# Tuning a nanobody against an Lrp/AsnC domain

The target was an Lrp/AsnC ligand binding domain-containing protein from Actinoallomurus.

Target sequence: MATVSTKSDRTTVIEALVRIRMADQVPPEPFETWLRDRPAVRGVWSLSGDCDYEIRLTTASLDELTAELRALRHQGVEQTNTCLLLREIF

Starting nanobody, numbered sequentially along the chain: EVQLVESGGGLVQPGGSLRLSCTASGMIGDILGMGWYRQAPGNQRELAATIYAGGGTNYADSVKGRFTISRDKNTVYLQMNSLKPEDTAVYYCHLRADGTGGRAAHYWGQGTQVTVSS

Folding the sequences together gives this model.
Amino acid sequence: MATVSTKSDRTTVIEALVRIRMADQVPPEPFETWLRDRPAVRGVWSLSGDCDYEIRLTTASLDELTAELRALRHQGVEQTNTCLLLREIF
Amino acid sequence: EVQLVESGGGLVQPGGSLRLSCTASGMIGDILGMGWYRQAPGNQRELAATIYAGGGTNYADSVKGRFTISRDKNTVYLQMNSLKPEDTAVYYCHLRADGTGGRAAHYWGQGTQVTVSS
């Protein structure tokens, strides 16, 4: 994203990868539909193994990230693990 | 400490109705979901109904259309209509709340007996 304007007008973007495991017996289709409707959700992958999904979130602030994580937990999520993307190397 | 207090169980004839309620109190983290599990003699505890903080619900196939779960803040309700002898069980209130390490914490009530018999 190109930044134009004074230094005080810079837009900060927070990107996170969130791995989640759903609570027992939560139906997948309503949850996946709910994710699709979230503007902050930029990617969703179904995973093999002990977690059910990896979700990429993009928000304008840490407060918005926290709100999105809370909203996720309200959808029948049992466990989350969140990592912030600090810099792109390639 | 979190406490769950259930009420509304009892004896009812087939076809009758009961309404269970459960209030959570104490130092509760963010509520992630509340629900009801049931256990008949000789069986494993099984889900009857759950409601997530976001408003979604999930019902066991055996109760769909007859039971309705709802929540008002820290209190969850289960309206049980068209009761059958097969619904006889101890019903346990279940709470999922924010825990530590990104994992939900689980809490259980003492259980309330529901008996459906003519």

All structures and binding outcomes here came from computation, and none was measured.

## 1. G101K/H106Q

In the nanobody's CDR3, G101 grazed target T80, while H106 lay against target E78 and hydrogen-bonded to it. Following G101K/H106Q, the target was predicted to be bound far worse than by the starting design, which remained the baseline.

K101 only brushed target Q79 and T80. Q106 kept the hydrogen bond but lost the packing, and binder R96 lost its bond to the backbone of target V77. Removing either the glycine's flexibility or the histidine's ring could have been costly.

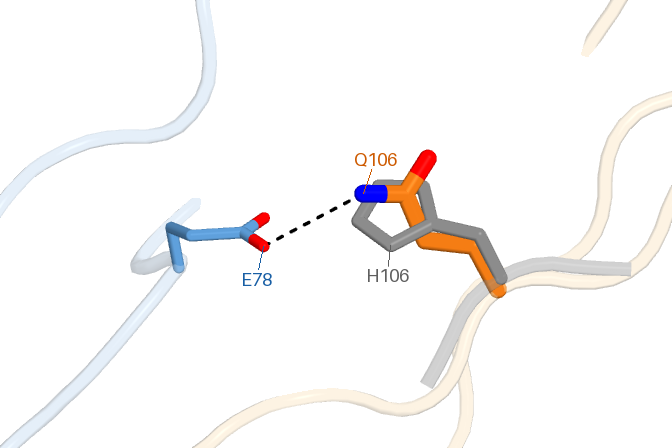
H106Q beside target E78, with the old side chain in gray, the new one in orange and the target in blue. In every panel, a dashed line is a polar contact in that particular model; some don't hold up in repeat predictions, and the text doesn't count them.

## 2. Y52N/N58H

In CDR2, Y52 rested on target V26 and G76, while N58 touched target P27 and hydrogen-bonded to the backbone of Q25. The prediction placed Y52N/N58H about level with the baseline, and the pair was not kept.

N52 met target Q75 instead, and H58 lay against Q25 and P27 without the hydrogen bond. The new contacts may have roughly repaid the lost ones.

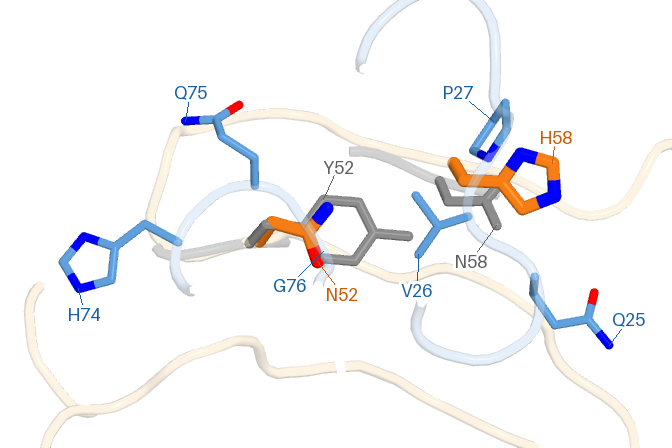
Y52N/N58H with target Q25, V26, P27, H74, Q75 and G76.

## 3. L32I/R103K

L32 in CDR1 leaned on target R73, and R103 in CDR3 packed against target Q79 and hydrogen-bonded to it. The predicted effect of L32I/R103K on affinity was detrimental, so the baseline stood.

I32 still reached R73. K103 kept its packing, lost its hydrogen bond and sat near the positive charge of target R21. The binder also lost R96's bond to target V77 and H106's packing against E78. Charge repulsion or isoleucine's branched shape might have contributed, but the two mutations were not separated.

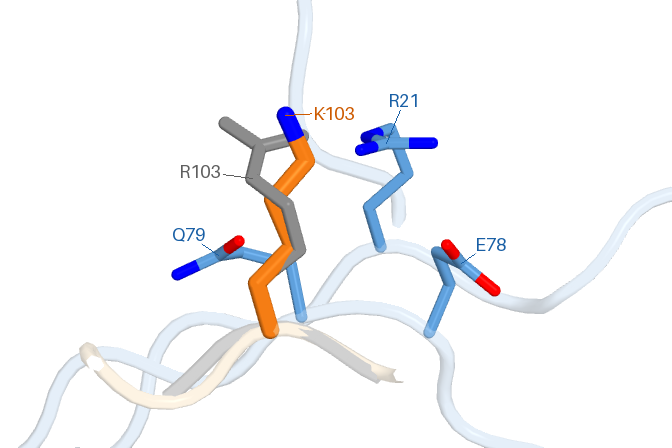
R103K with target R21, E78 and Q79.

## 4. G56L

G56 in CDR2 had no consistent contact with the target. With G56L included, the nanobody was expected to outbind the baseline, and this variant replaced it.

L56 settled against target P30. Leucine suits the nonpolar face of a proline ring, and this added contact probably explained the gain. The R96 bond to target V77 and the H106 packing against E78 disappeared here too, suggesting that neither was essential.

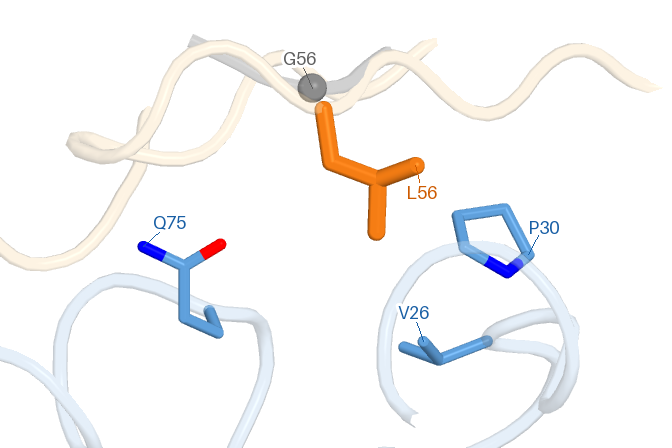
G56L with target V26, P30 and Q75.

## 5. D30I

D30 in CDR1 formed a salt bridge with target R70, and both touched and hydrogen-bonded to target H74. Basically, D30I pushed predicted binding sharply downward, and it was discarded.

I30 made only glancing contact with those residues. A hydrocarbon side chain can neither balance arginine's charge nor hydrogen-bond to histidine, which likely accounted for the drop.

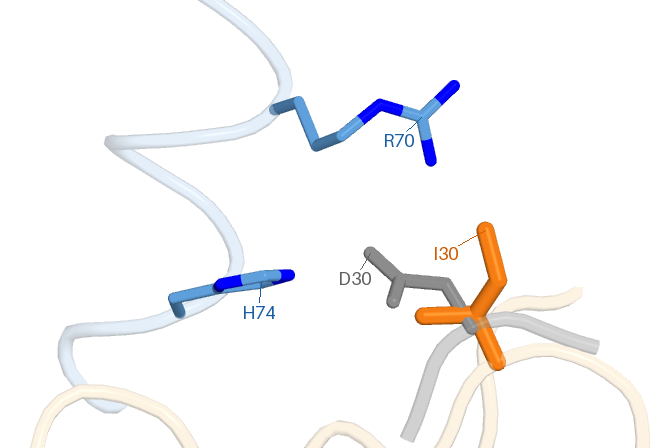
D30I with target R70 and H74.

## 6. R96M/R103K

In CDR3, R96 made a salt bridge with target E78. R103 still bonded to target Q79, but in this baseline it lay near the like-charged R21. Following R96M/R103K, the target was predicted to be bound better, making this the new baseline.

M96 traded the salt bridge for nonpolar contact with target A23, and binder H106 regained its packing against E78. K103 rested on Q79, without the hydrogen bond or the close approach to R21. Since R103K had also appeared in a losing pair, methionine was a tempting explanation, though no variant isolated it.

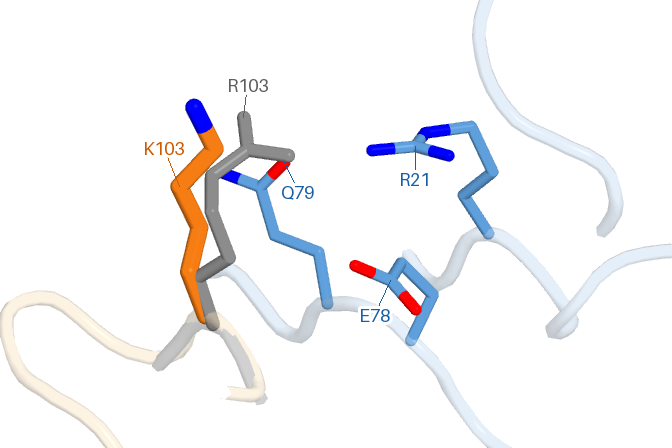
R103K alongside target R21, E78 and Q79.

## 7. G54V

G54 in CDR2 shared a backbone-to-backbone hydrogen bond with target H74. Modelling placed G54V far below the baseline, so glycine stayed.

V54 pressed against target H74 and Q75, and binder L32 gained contact with H74. However, both the backbone bond and binder D30's hydrogen bond to H74 vanished. The branched side chain probably prevented the close approach those bonds needed.

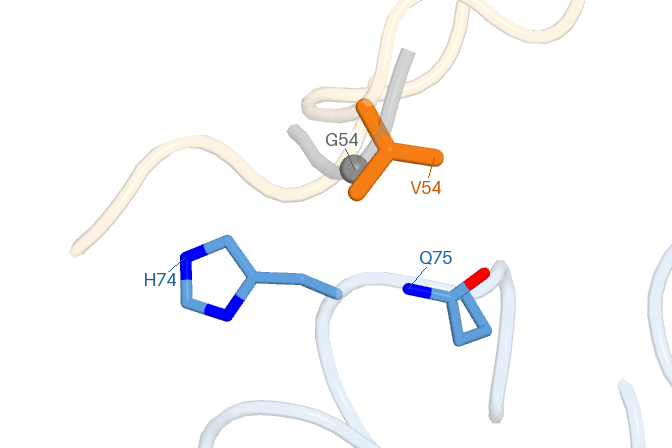
G54V with target H74 and Q75.

## 8. A53N/K103N

A53 in CDR2 sat against target H74, and K103 in CDR3 against target Q79. The computed effect of A53N/K103N on affinity was strongly detrimental, and neither mutation was kept.

Each asparagine retained the packing and added a hydrogen bond to its partner, so the contacts did not explain the result. One possibility was that stripping water from the amides cost more than the new bonds returned.

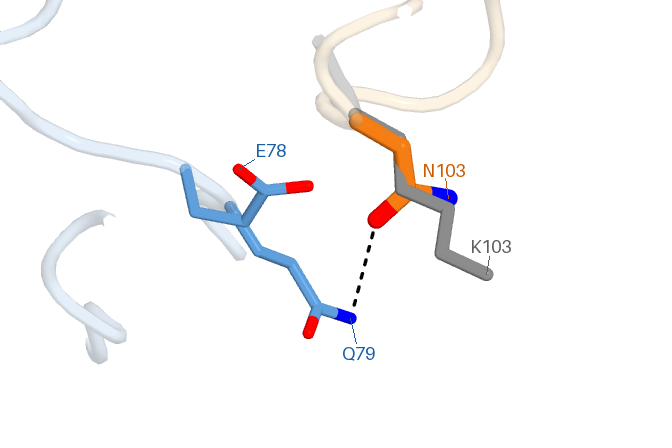
K103N with target E78 and Q79.

## 9. G54A

This mutation added just a methyl group to binder G54, the backbone partner of target H74. As long as G54A was included, the nanobody was expected to underperform the baseline, and it was dropped.

A54 preserved the backbone bond and added packing against H74. A broken bond therefore could not be the whole story at this position. Tight space, or a backbone shape that favors glycine, would fit both the alanine and valine results.

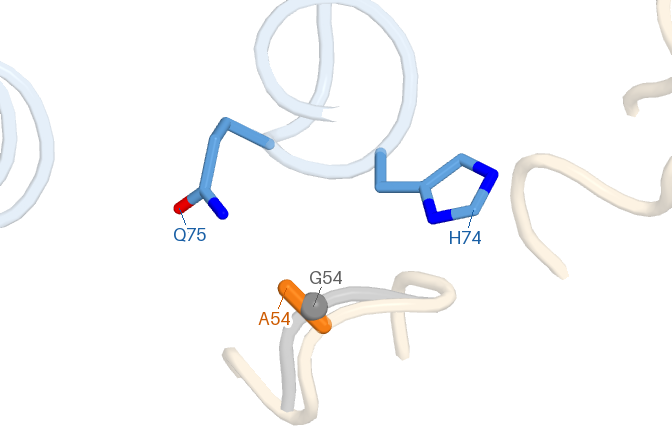
G54A with target H74 and Q75.

## 10. G54P

Next, proline replaced the same glycine, whose backbone bonded to target H74. In short, G54P moved modelled binding downward, leaving the baseline unchanged.

P54 made no lasting target contact. As with valine, binder L32 picked up contact with H74 while D30 lost its hydrogen bond there. Proline restricts the backbone and has no amide hydrogen to donate, and either property could have spoiled the fit.

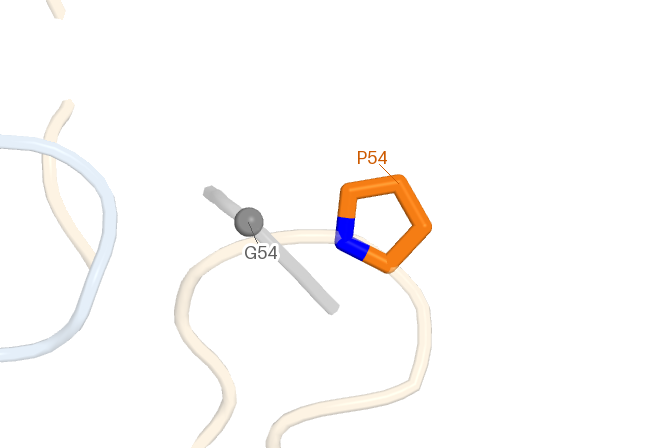
G54P, with the old binder laid onto the new pose and no target residue close enough to draw.

## 11. L56F/N58P

Binder L56 rested on target P30, while N58 touched target P27 and bonded to the backbone of Q25. Following L56F/N58P, the target was predicted to be bound worse than by the baseline, and the pair was set aside.

F56 spread across target V26, P27 and P30, but P58 had no stable partner. Lost contacts or a distorted backbone at position 58 may have outweighed the ring's wider reach, although phenylalanine itself could have fitted poorly.

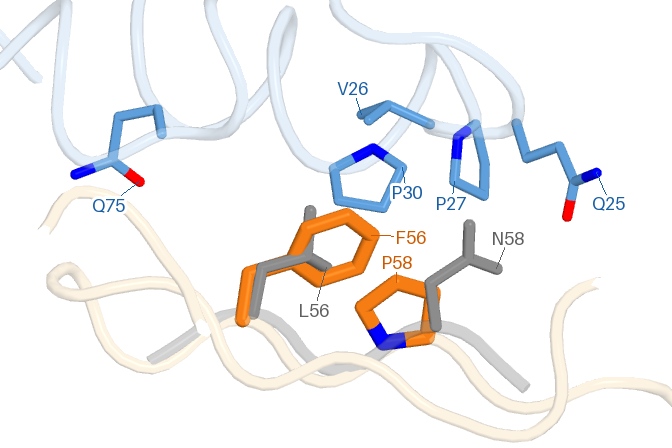
L56F/N58P with target Q25, V26, P27, P30 and Q75.

## 12. G54F/L56I

In CDR2, G54 supplied the backbone bond to target H74, and L56 covered target P30. The calculation put G54F/L56I far below the baseline, so both were rejected.

F54 lay against target H74 and Q75 without the backbone bond. Again, binder L32 gained contact with H74 and D30 lost its hydrogen bond to it. I56 merely skimmed target P30 and Q75. The resemblance to G54V suggested crowding, perhaps compounded by looser packing at position 56.

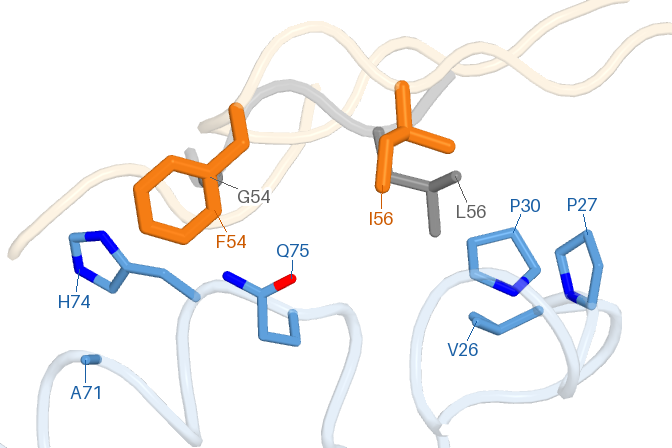
G54F/L56I with target V26, P27, P30, A71, H74 and Q75.

## 13. Y52D/H106Y

Binder Y52 lay over target V26 and G76, and H106 held target E78 through packing and a hydrogen bond. The expected effect of Y52D/H106Y on affinity was severely detrimental, and the baseline stood.

The variant could not be placed reliably on the target, so its contacts were unknown. A charge facing a largely nonpolar patch, or a larger ring beside E78, might have been responsible.

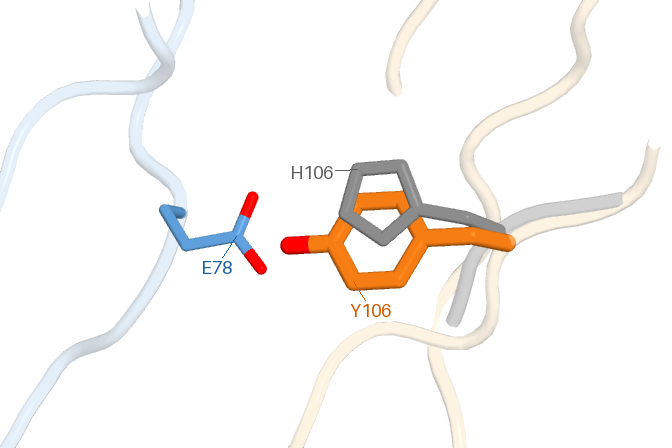
H106Y near target E78, with the variant laid onto the earlier design's pose.

## 14. N58Q

Binder N58 contacted target P27 and hydrogen-bonded to the backbone of Q25. With N58Q included, the nanobody was predicted to track the baseline closely, and the mutation was not adopted.

Q58 reproduced both interactions. Glutamine carries the same amide on a longer arm, which the site apparently accommodated without benefit.

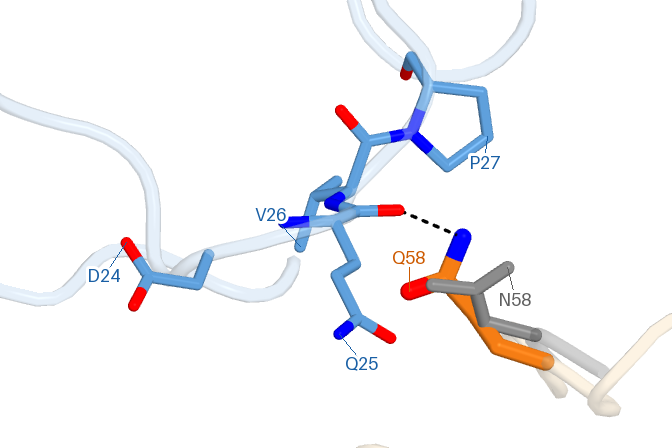
N58Q with target D24, Q25, V26 and P27.

## 15. L32Y

L32 in CDR1 lay along target R73. Essentially, L32Y left predicted binding where it was, so leucine remained.

Y32 kept that contact. Elsewhere, binder Y37 gained a hydrogen bond to target D24, Y52 reached target A23, and M96 reached target E78. Binder D98, however, lost its salt bridge with R73, which may have cancelled those gains.

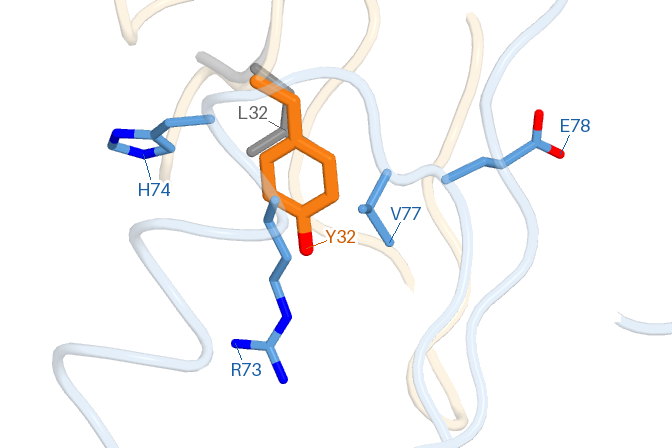
L32Y with target R73, H74, V77 and E78.

## 16. A53S/N58V

In CDR2, A53 touched target H74, while N58 met target P27 and bonded to the backbone of Q25. The prediction placed A53S/N58V above the baseline, and both mutations were kept.

S53 still rested on H74, whereas V58 lost the hydrogen bond and only brushed Q25 and P27. These contacts did not account for the gain. Valine's preference for extended backbones might have steadied the nanobody, but serine could equally have mattered.

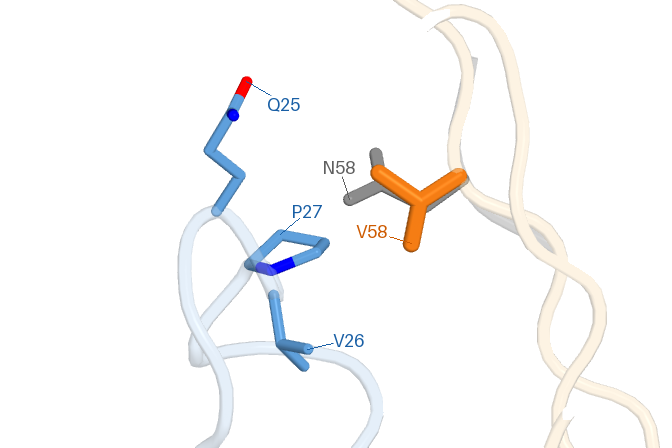
N58V with target Q25, V26 and P27.

## What this target wants

The best design carried A53S/G56L/N58V/R96M/R103K. It was predicted to bind far better than the start, with a confidently modelled interface.

Final nanobody: EVQLVESGGGLVQPGGSLRLSCTASGMIGDILGMGWYRQAPGNQRELAATIYSGGLTVYADSVKGRFTISRDKNTVYLQMNSLKPEDTAVYYCHLMADGTGGKAAHYWGQGTQVTVSS

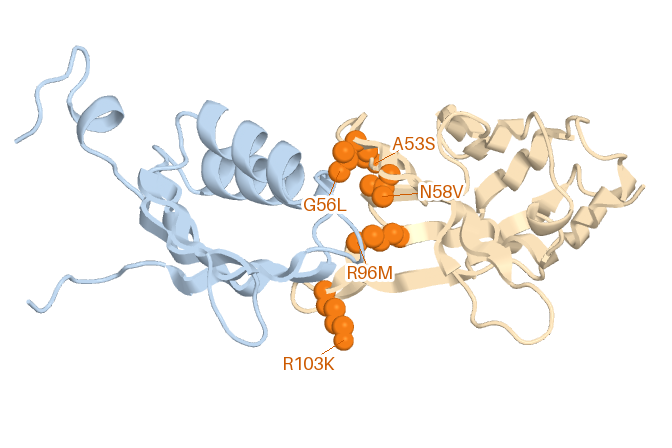
The final complex, with the target in pale blue, the binder in pale orange and side chains that differ from the start as orange spheres.

Along the target helix bearing R70, R73 and H74, the predictions favored aspartate at binder position 30 and glycine at 54. Binder D98 paired with R73, beside which either leucine or tyrosine served at position 32. Nearby, the favored contacts were nonpolar: binder L56 on target P30, Y52 on V26 and G76, and M96 on A23. Of these, only leucine's benefit was shown in isolation.

Along the target strand, binder G102 and A104 made backbone bonds with T80 and E78, respectively, while H106 offered E78 a hydrogen-bonding ring. Binder K103 lay on target Q79, although the final model again put it near R21. Position 58 was more permissive and did not need its hydrogen bond.

The predictions argued against replacing binder G54 or making D30 hydrophobic. More tentatively, because the evidence came from pairs, they disfavored replacing H106, or introducing aspartate at 52, proline at 58 or asparagines at 53 and 103. They favored adding nonpolar contact where there was room, while preserving the close fit around target H74.